The target was eukaryotic 40S ribosomal protein S7: MSAAVKVLSANPTELELQVAQAFIDLEANSDLKAELRPLQFKSVKEIEVSGNKKAIVILVPVSLLSAYHKVQIRLTRELEKKFPDQHVVFLAERRILPKPARGSRLGQKRPKSRTLTAVHEKILDDLVFPTEIVGKRVRYCVGGNKIAKVLLDSKDSTNIDYKLETFQSIYQKLTGKQVVFEIPSKTL

The starting binder was an antibody Fv: VH: QVHLVQSGAEVKKPGASVKVSCKASGYTLTKHGIHWVRQAPGQRLEWMGWIFLKIGATRYSQKFQDRVTITRDTSASTAYMELSSLRSEDTAVYYCALNTRDDWSSGFDIWGQGTMVTVSS VL: DIVMTQSPDSLAVSLGERATINCKSSQNPYIFILGKSLLAWYQQKPGQPPKLLFYWASTRASGVPDRFSGSGSGTDFTLTISSLQAEDVAVYYCHQEGERSLTFGGGTKVEIK

Structure prediction before any mutation:
Amino acid sequence: MSAAVKVLSANPTELELQVAQAFIDLEANSDLKAELRPLQFKSVKEIEVSGNKKAIVILVPVSLLSAYHKVQIRLTRELEKKFPDQHVVFLAERRILPKPARGSRLGQKRPKSRTLTAVHEKILDDLVFPTEIVGKRVRYCVGGNKIAKVLLDSKDSTNIDYKLETFQSIYQKLTGKQVVFEIPSKTL
Amino acid sequence: QVHLVQSGAEVKKPGASVKVSCKASGYTLTKHGIHWVRQAPGQRLEWMGWIFLKIGATRYSQKFQDRVTITRDTSASTAYMELSSLRSEDTAVYYCALNTRDDWSSGFDIWGQGTMVTVSS
Amino acid sequence: DIVMTQSPDSLAVSLGERATINCKSSQNPYIFILGKSLLAWYQQKPGQPPKLLFYWASTRASGVPDRFSGSGSGTDFTLTISSLQAEDVAVYYCHQEGERSLTFGGGTKVEIK
């Protein structure tokens, strides 16, 4: 099976083909063959995060998100071995539809799932998987900035607690919004 | 600087094959693949497929996948496009092209000079 | 496959006047995470390969004069030449990257009236 089968981008980059090859290698050399075979991704973006570290963001089709969730913890671990010193993050690619113009008679109804706010909240869900968000609070800072405090369930938090700063950086770069993730019952 | 230099014009009979070369100089083989695009006289451009010279990965457009084979010679920094079972409607200029920019940009900023392939009895 | 429709098929414009070329895609080329549409414009003169004018719909390629501008969103895109010059006589193509394939528009021939 060619690595090109795993990447949906029409003009892939070398990094995208390297990630695709890692999917093929894991499919061939692990007990995840059945779970990995249907998986494909749209693209890969390398994002600089704090401390001159980089994160590999893999964009997946929303239609495959459930299939990714079944293997994501183990797939993330294996990819981080192949790309040392980089955190691997999965996000589903969702479209944002613009608000209809006021008075537009030809605009189609926009599902709430396609609004800017809804897509940005789904990014948070994707970032912290398998951990669940149990609460959010917004703090309004001097100068007009907002900081969202996102509370995570402590169950399964050890799968992602080493990446919280990476998630905050990715969210800011993608949305322009500041976020702080907190796990209740953990000190600082 | 990146340059793409293609092989010269060819005249072929129906049913034959043609193999066009595209030599890439000054390009690191690690960013994007080399694409093949054709243009029949007075017609739009048609994408045929791509190859990564370093790793040999390929993709073909659905229209051409049964007749096109894209290969490489990594030591010569050269891609080849072979189109088989030629028909008169395959008469076209065949281009190779590259995107030399970052990961998620679009568009080909470097093009070969084109290779005219004429299919006639 | 993506269908790309350009209009008009040909356009005659007086020197110094505005030329407007439209491109409509059957599939929105917008990439949310980039905030960009993967849509390009090319200029092609007879006997020459295409020359890239714009990528990401509105980002000017190197060496492209300021009189050219690219715009649009959703599925509708526009290339504008604000003041047509003699050297701008060419065929203009839009181009979109889709899922596993790339598609060009049918072209718009720009001539001097």
């Amino acid at each position: 099976m060619s690595a090109a089968v795993k990447v949906l981008s029409a003009n892939p980059t070398e990094l995208e083909l390297q990630v695709a090859q890692a999917f093929i290698d894991l499919e061939a050399n692990s007990d995840l063959k059945a779970e990995l075979r249907p998986l494909q991704f749209k693209s890969v973006k390398e994002i600089e995060v704090s401390g001159n570290k980089k994160a590999i963001v893999i964009l997946v089709p929303v239609s495959l998100l459930s299939a990714y969730h079944k293997v994501q913890i183990r797939l993330t671990r294996e990819l981080e071995k192949k790309f040392p010193d980089q955190h691997v993050v999965f996000l589903a690619e969702r479209r944002i539809l613009p608000k209809p113009a006021r008075g537009s008679r030809l605009g189609q109804k926009r599902p709430k799932s396609r609004t800017l706010t809804a897509v940005h909240e789904k990014i948070l869900d994707d970032l912290v998987f398998p951990t669940e968000i149990v609460g959010k609070r917004v703090r309004y800072c001097v100068g007009g900035n907002k900081i969202a405090k996102v509370l995570l369930d402590s169950k399964d938090s050890t799968n992602i607690d080493y990446k919280l700063e990476t998630f905050q950086s990715i969210y800011q770069k993608l949305t322009g919004k500041q976020v702080v993730f907190e796990i209740p019952s953990k000190t600082l | 600087q990146v340059h793409l230099v293609q092989s010269g014009a060819e005249v072929k009979k129906p049913g034959a094959s043609v193999k066009v070369s595209c030599k890439a100089s000054g390009y690191t083989l690690t960013k994007h693949g080399i694409h093949w695009v054709r243009q029949a006289p007075g017609q739009r451009l048609e994408w045929m497929g791509w190859i990564f010279l370093k790793i040999g990965a390929t993709r073909y457009s659905q229209k051409f996948q049964d007749r096109v084979t894209i290969t490489r010679d990594t030591s010569a920094s050269t891609a080849y496009m072979e189109l088989s079972s030629l028909r008169s409607e395959d008469t076209a200029v065949y281009y190779c092209a590259l995107n030399t920019r970052d990961d998620w940009s679009s568009g080909f900023d470097i093009w070969g000079q084109g290779t005219m392939v004429t299919v006639s009895s | 496959d993506i269908v790309m429709t350009q209009s008009p098929d040909s356009l005659a414009v007086s020197l110094g006047e505005r030329a407007t070329i439209n491109c409509k895609s059957s599939q929105n080329p917008y990439i949310f995470i980039l905030g960009k549409s993967l849509l390009a414009w090319y200029q092609q003169k007879p006997g020459q390969p295409p020359k890239l004018l714009f990528y990401w719909a509105s980002t000017r390629a190197s060496g492209v004069p300021d009189r050219f501008s690219g715009s649009g969103s959703g599925t509708d895109f526009t290339l504008t030449i604000s003041s047509l010059q003699a050297e701008d006589v060419a065929v203009y193509y839009c181009h979109q990257e889709g899922e596993r394939s790339l598609t060009f528009g049918g072209g718009t021939k720009v001539e001097i009236k």

Binder residues carry H: or L: for the heavy or light chain and are numbered sequentially along each; target residues have no prefix. All structures and outcomes here are model predictions, and none comes from experiment.

The site centred on the target's N-terminal loop, from Val7 to Thr13. The heavy chain and CDR-L3 surrounded this loop, and CDR-H2 extended onto Glu14 and Leu17 in the following helix. Alongside, CDR-H3 and CDR-L1 met strands bearing Ser43, Val44, Lys45 and Leu59, close to helical Leu174.

## Step 1: H:F52Y

The mutation H:F52Y, in CDR-H2, was predicted to be very harmful. The phenylalanine had rested against Pro12, Thr13, Glu14 and Leu17. With tyrosine the complex could not be modelled reliably, so poor accommodation of the added hydroxyl is only a conjecture.

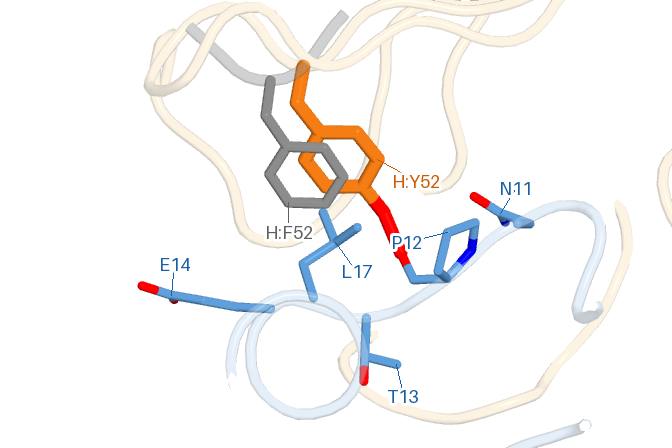
H:F52Y, with the old side chain gray, the new one orange, and target residues Asn11 to Glu14 and Leu17 blue. Dashes in these pictures mark polar contacts in a single prediction; the description keeps to bonds found in a majority of the models.

## Step 2: H:F52Q, L:F32L, L:L102S

Combining H:F52Q, L:F32L and L:L102S had a strongly negative predicted effect. Three hydrophobic contacts were altered at once: H:Phe52 at the start of the helix, L:Phe32 on Ile96, Val119 and Ile123, and L:Leu102 on Ala10. Again no dependable structure emerged, and the blame could not be apportioned.

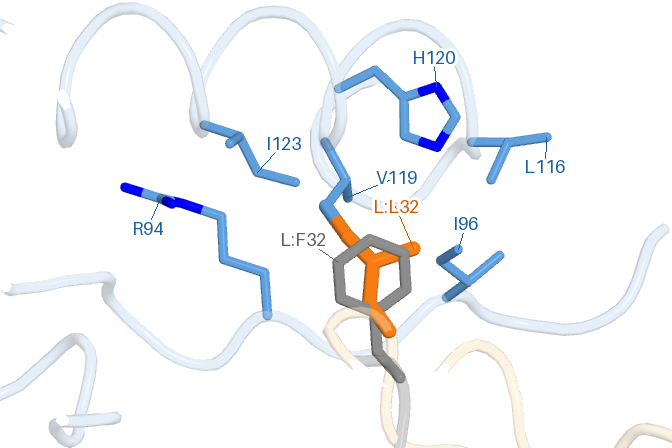
L:F32L near target Ile96, Val119 and Ile123.

## Step 3: H:H32R, H:D102G, L:I33F

With H:H32R, H:D102G and L:I33F, the design was far superior by the score and became the parent sequence. In CDR-L1, isoleucine had reached Leu59 and Leu174; phenylalanine added Lys45 and Val57. H:Arg32 gave up histidine's hydrogen bond to Asn11 and merely grazed the loop, while heavy position 102 had no lasting contact before or after. Fuller coverage of the strands is a plausible explanation, although this step isolated none of the mutations.

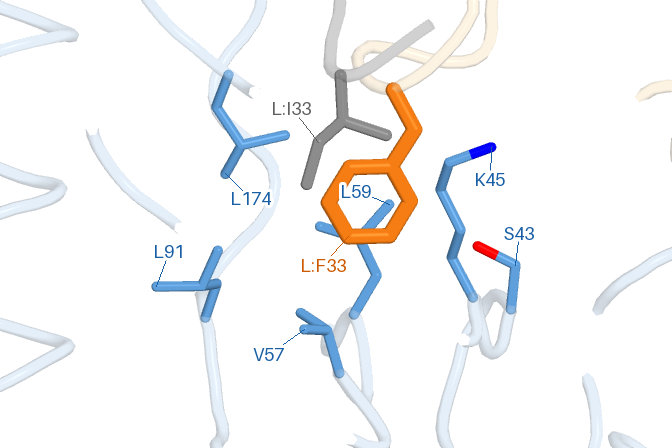
L:I33F among target Lys45, Val57, Leu59 and Leu174.

## Step 4: H:W104H

In CDR-H3, H:W104H was predicted to be helpful and was carried forward. Tryptophan had lain along Ser43, Val44 and Lys45 and hydrogen-bonded to Glu16. Histidine kept that bond, added others to Ser43 and the Val44 backbone, and leaned on Thr13. A smaller ring able to both donate and accept hydrogen bonds may suit this polar spot.

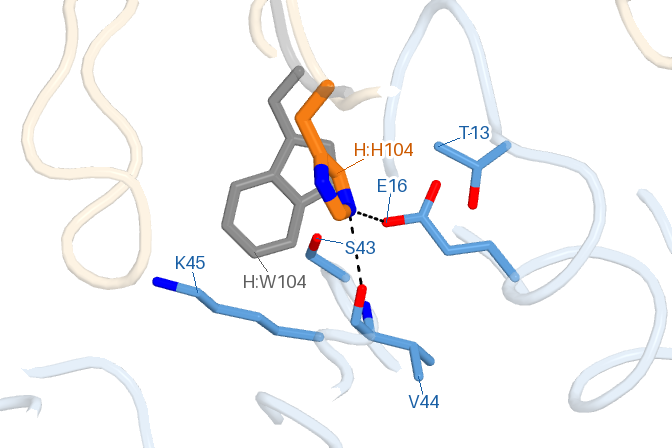
H:W104H with target Thr13, Glu16, Ser43 and Val44.

## Step 5: H:T58L, H:D103S, L:Y30L

The trio H:T58L, H:D103S and L:Y30L was far inferior to the parent sequence by the score. All three original residues had only brushed the target. H:Leu58 made a backbone hydrogen bond to Ser2, the other two had no persistent contact, and several contacts shifted elsewhere. These modest changes do not readily explain so large a drop.

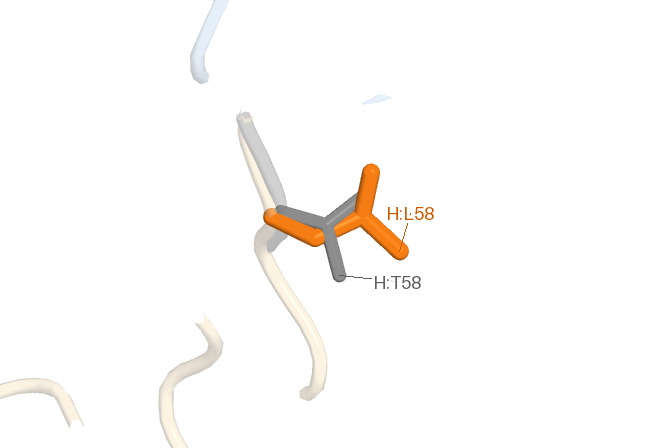
H:T58L, with no target residue near enough to draw.

## Step 6: H-bond network neighbour L:L102Y

For L:L102Y, in CDR-L3, the predicted effect was strongly negative. Leucine had sat against Ala10, and tyrosine touched Asn11 as well, but H:His104 lost its bonds to Ser43 and the Val44 backbone. The bulkier ring may have disturbed the seating of the target, despite adding contact locally.

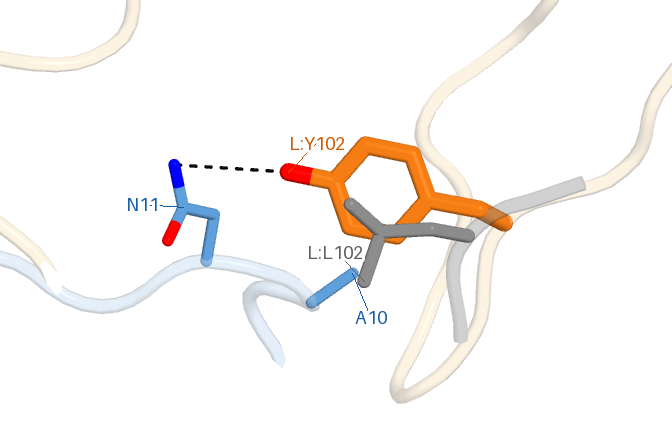
L:L102Y beside target Ala10 and Asn11.

## Step 7: H:W50H

H:W50H, in CDR-H2, was predicted to be very harmful. Histidine preserved the hydrogen bond to the Ala10 backbone but lost tryptophan's packing against Ala4, Pro12 and Leu17. The indole's broad nonpolar face therefore seemed to supply something the hydrogen bond alone could not.

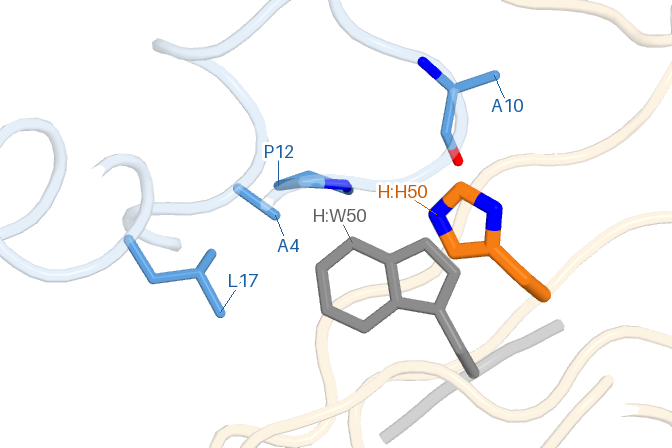
H:W50H with target Ala4, Ala10, Pro12 and Leu17.

## Step 8: L:F33W

L:F33W was predicted to be harmless but brought no gain, so phenylalanine stayed. Tryptophan covered the same strand residues, Ser43 to Lys45, Val57 and Leu59, without the Leu174 contact or the backbone hydrogen bond to Lys45. This surface apparently accepted either large aromatic.

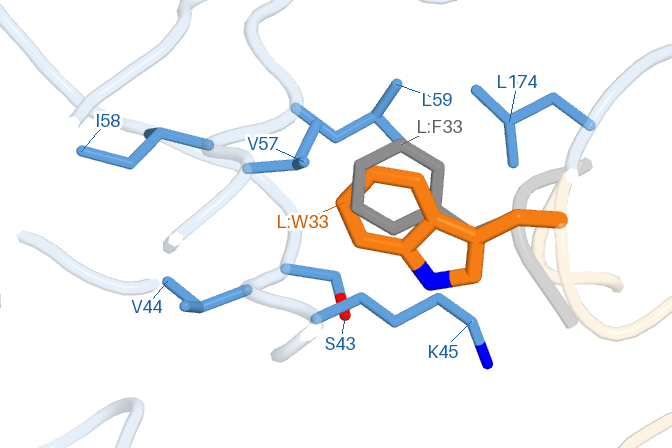
L:F33W with target Ser43 to Lys45, Val57, Leu59 and Leu174.

## Step 9: L:I31H

The predicted effect of L:I31H, in CDR-L1, was positive, and it joined the parent sequence. Isoleucine had skimmed Leu59 and Glu93, and histidine only skimmed Ser43, so the benefit was probably indirect. H:Ala57 now met Leu17, L:Phe32 met Leu59, and H:Arg59 bonded to the Ala10 backbone. Some contacts were lost, including the bond from H:His104 to Ser43, which thus appeared dispensable.

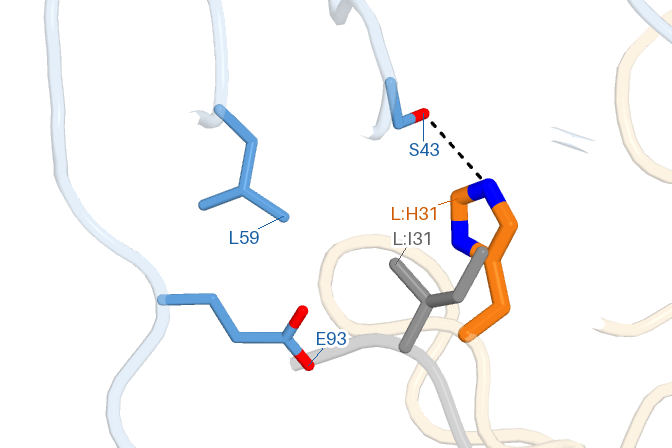
L:I31H near target Ser43, Leu59 and Glu93.

## Step 10: H:R32H

The reversion H:R32H, in CDR-H1, was about level by the score and was not kept. Where arginine had hardly reached Asn11 and Pro12, histidine pressed against Asn11 and hydrogen-bonded to its backbone. The extra contact brought no evident advantage.

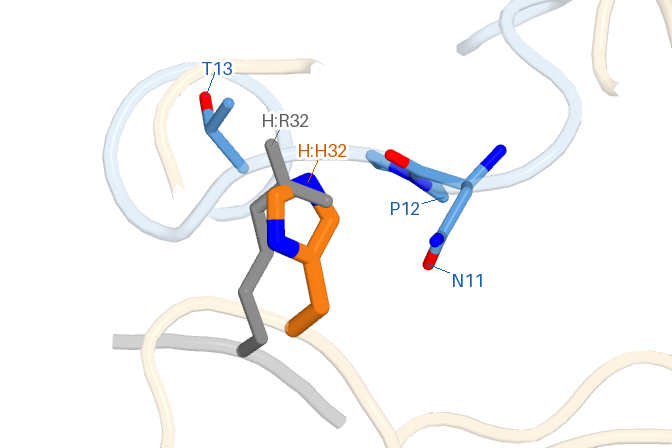
H:R32H beside target Asn11, Pro12 and Thr13.

## Step 11: H:R32S

At the same position, H:R32S had an essentially neutral predicted effect, and arginine remained. Serine lacked even arginine's glancing contact with the loop. With three such different residues performing alike, the gain in step 3 more likely came from one or both of the other mutations.

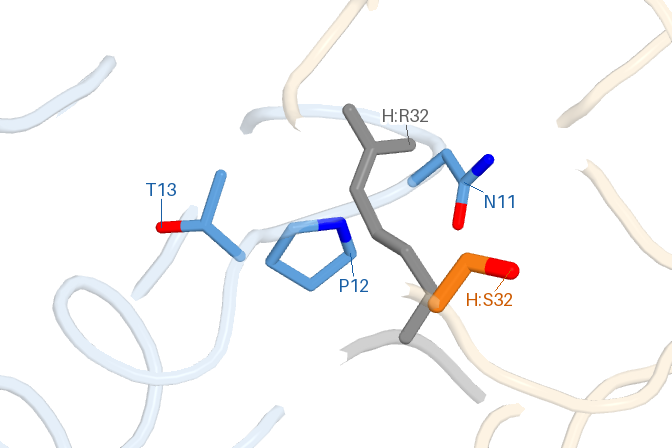
H:R32S with the target loop from Asn11 to Thr13.

## Step 12: H:R59G

H:R59G, in CDR-H2, was predicted to be harmful. Arginine had hydrogen-bonded to the backbone of Ala4, Val7, Ser9 and Ala10, whereas glycine scarcely reached Ala4. A guanidinium group can gather several carbonyls at once, and it probably helped hold this stretch against the antibody.

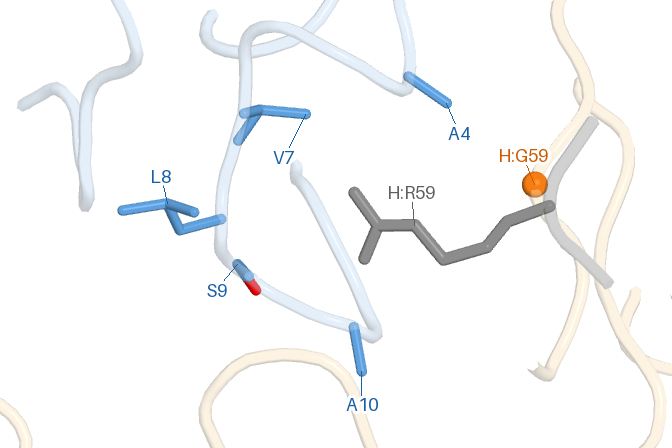
H:R59G with target Ala4 and Val7 to Ala10.

## Step 13: H:D103E

In CDR-H3, H:D103E was predicted to be harmless, with no benefit to carry forward. Aspartate and glutamate both lay against Thr13, suggesting that the extra methylene was accommodated but found nothing new to engage.

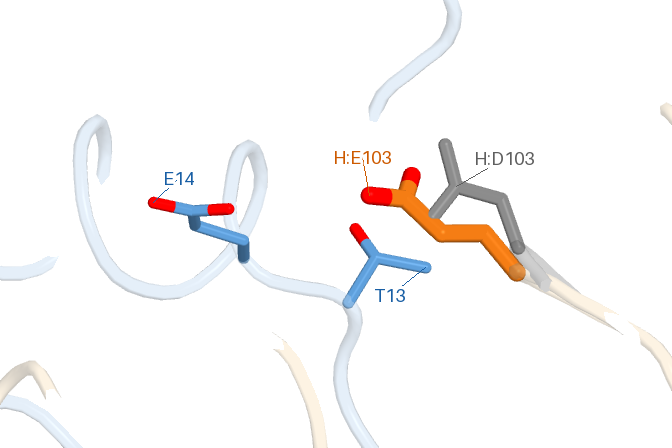
H:D103E next to target Thr13 and Glu14.

## Step 14: H:D103Y

H:D103Y was roughly equal by the score, leaving the parent sequence unchanged. Tyrosine retained the Thr13 contact, and H:Ile55 picked up Glu14. Neither negative charge nor small size seemed necessary here.

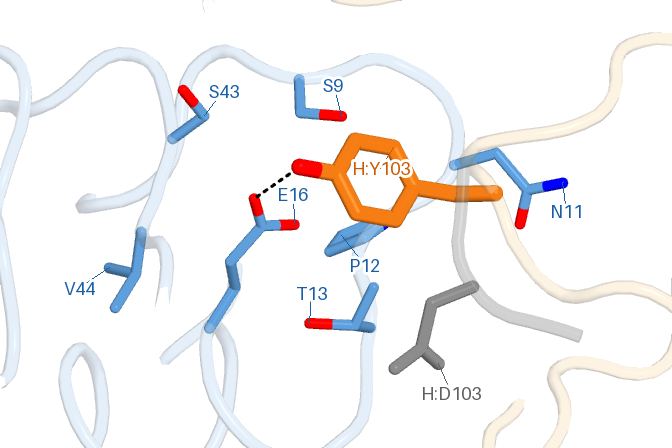
H:D103Y, with the old binder overlaid on the new pose, near target Asn11, Thr13 and Glu16.

## Step 15: H:R32H, L:Y30P, L:F33I

Together, H:R32H, L:Y30P and L:F33I were predicted to be very harmful. H:His32 engaged Asn11 and Thr13, and L:Pro30 grazed Arg95 where tyrosine had had no stable contact. L:Ile33, however, kept only Leu174 from phenylalanine's broad footprint. Since H:R32H alone had been neutral, suspicion fell on the lost ring, on proline constraining CDR-L1, or on both.

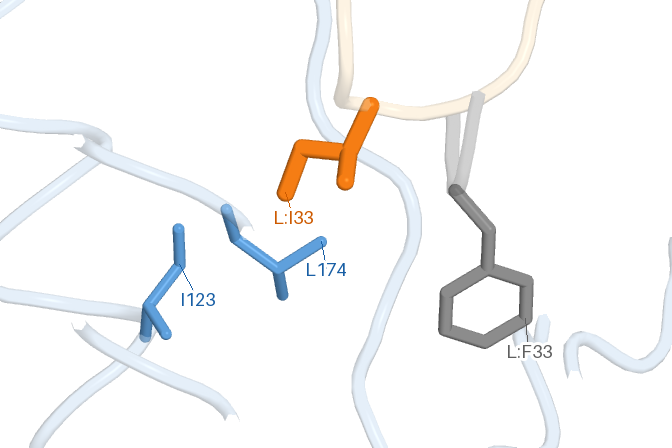
L:F33I, with the old binder overlaid on the new pose, near target Ile123 and Leu174.

## Step 16: L:F33I, L:E99S, L:R100T

The design carrying L:F33I, L:E99S and L:R100T was inferior by the score. Isoleucine held Lys45, Val57 and Leu59 but lost Ser43, Val44 and Leu174. In CDR-L3, L:Ser99 removed a salt bridge to Lys42 along with a possible repulsion from Glu93, and L:Thr100 rested on Leu8 in place of a main-chain hydrogen bond. Reduced strand coverage again fitted the result, but could not be separated from the CDR-L3 changes.

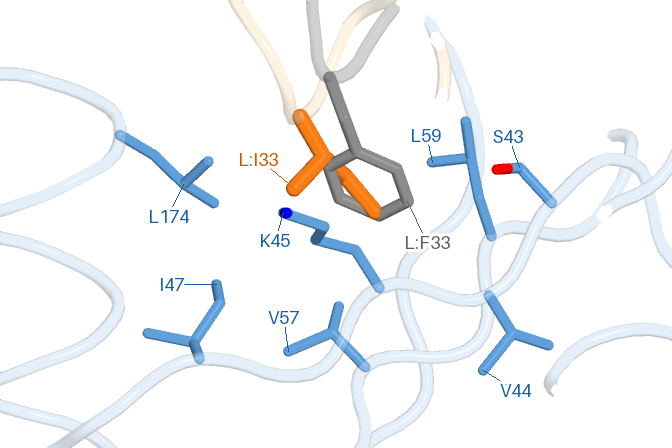
L:F33I facing target Lys45, Val57 and Leu59.

## Step 17: L:F32L

On its own, L:F32L had a negative predicted effect and was discarded. Both side chains lay against Leu59 and Glu93, and L:Asn28 even gained a backbone hydrogen bond to Arg95. The contacts leave the preference for phenylalanine unexplained.

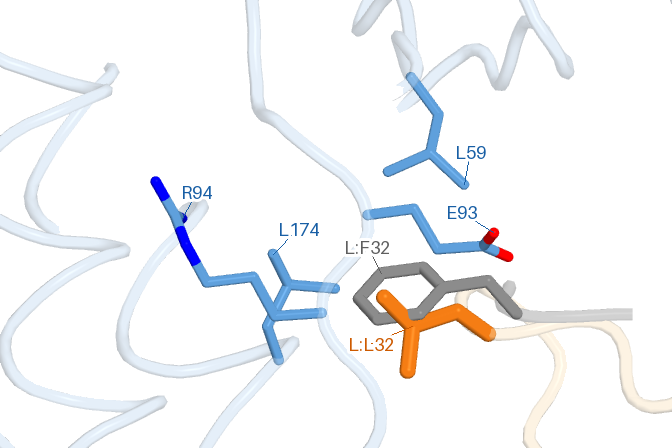
L:F32L with target Leu59, Glu93, Arg94 and Leu174.

## The resulting design

The best design came from step 9 and was far superior to the start by the score. It carried H:H32R, H:D102G, H:W104H, L:I31H and L:I33F.

Its sequence was: VH: QVHLVQSGAEVKKPGASVKVSCKASGYTLTKRGIHWVRQAPGQRLEWMGWIFLKIGATRYSQKFQDRVTITRDTSASTAYMELSSLRSEDTAVYYCALNTRGDHSSGFDIWGQGTMVTVSS VL: DIVMTQSPDSLAVSLGERATINCKSSQNPYHFFLGKSLLAWYQQKPGQPPKLLFYWASTRASGVPDRFSGSGSGTDFTLTISSLQAEDVAVYYCHQEGERSLTFGGGTKVEIK

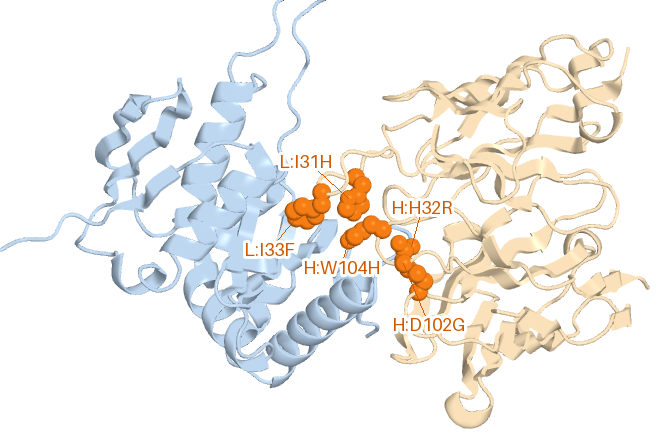
The final complex, with the target pale blue, the binder pale orange and side chains that differ from the start as orange spheres.

On this target, the predictions favored gripping the N-terminal loop largely through its backbone, using H:Arg59, H:Trp50 and the main chain of CDR-L3. They also favored nonpolar rings around Leu17, namely H:Trp50 and H:Phe52, and leucine over tyrosine at light position 102, against Ala10.

Across the strands, they favored a large aromatic at light position 33, spanning Lys45, Val57 and Leu59, with L:Phe32 beside it. Histidine was preferred to tryptophan at heavy position 104, near Thr13, although its hydrogen bonds did not persist in the final model, and to isoleucine at light position 31. Heavy positions 32 and 103 tolerated every single substitution tried.

The predictions argued against adding a hydroxyl to H:Phe52, shrinking H:Trp50 or L:Phe32, and removing the side chain of H:Arg59. Both combinations that returned light position 33 to isoleucine also fared worse. An added contact did not by itself make a design better.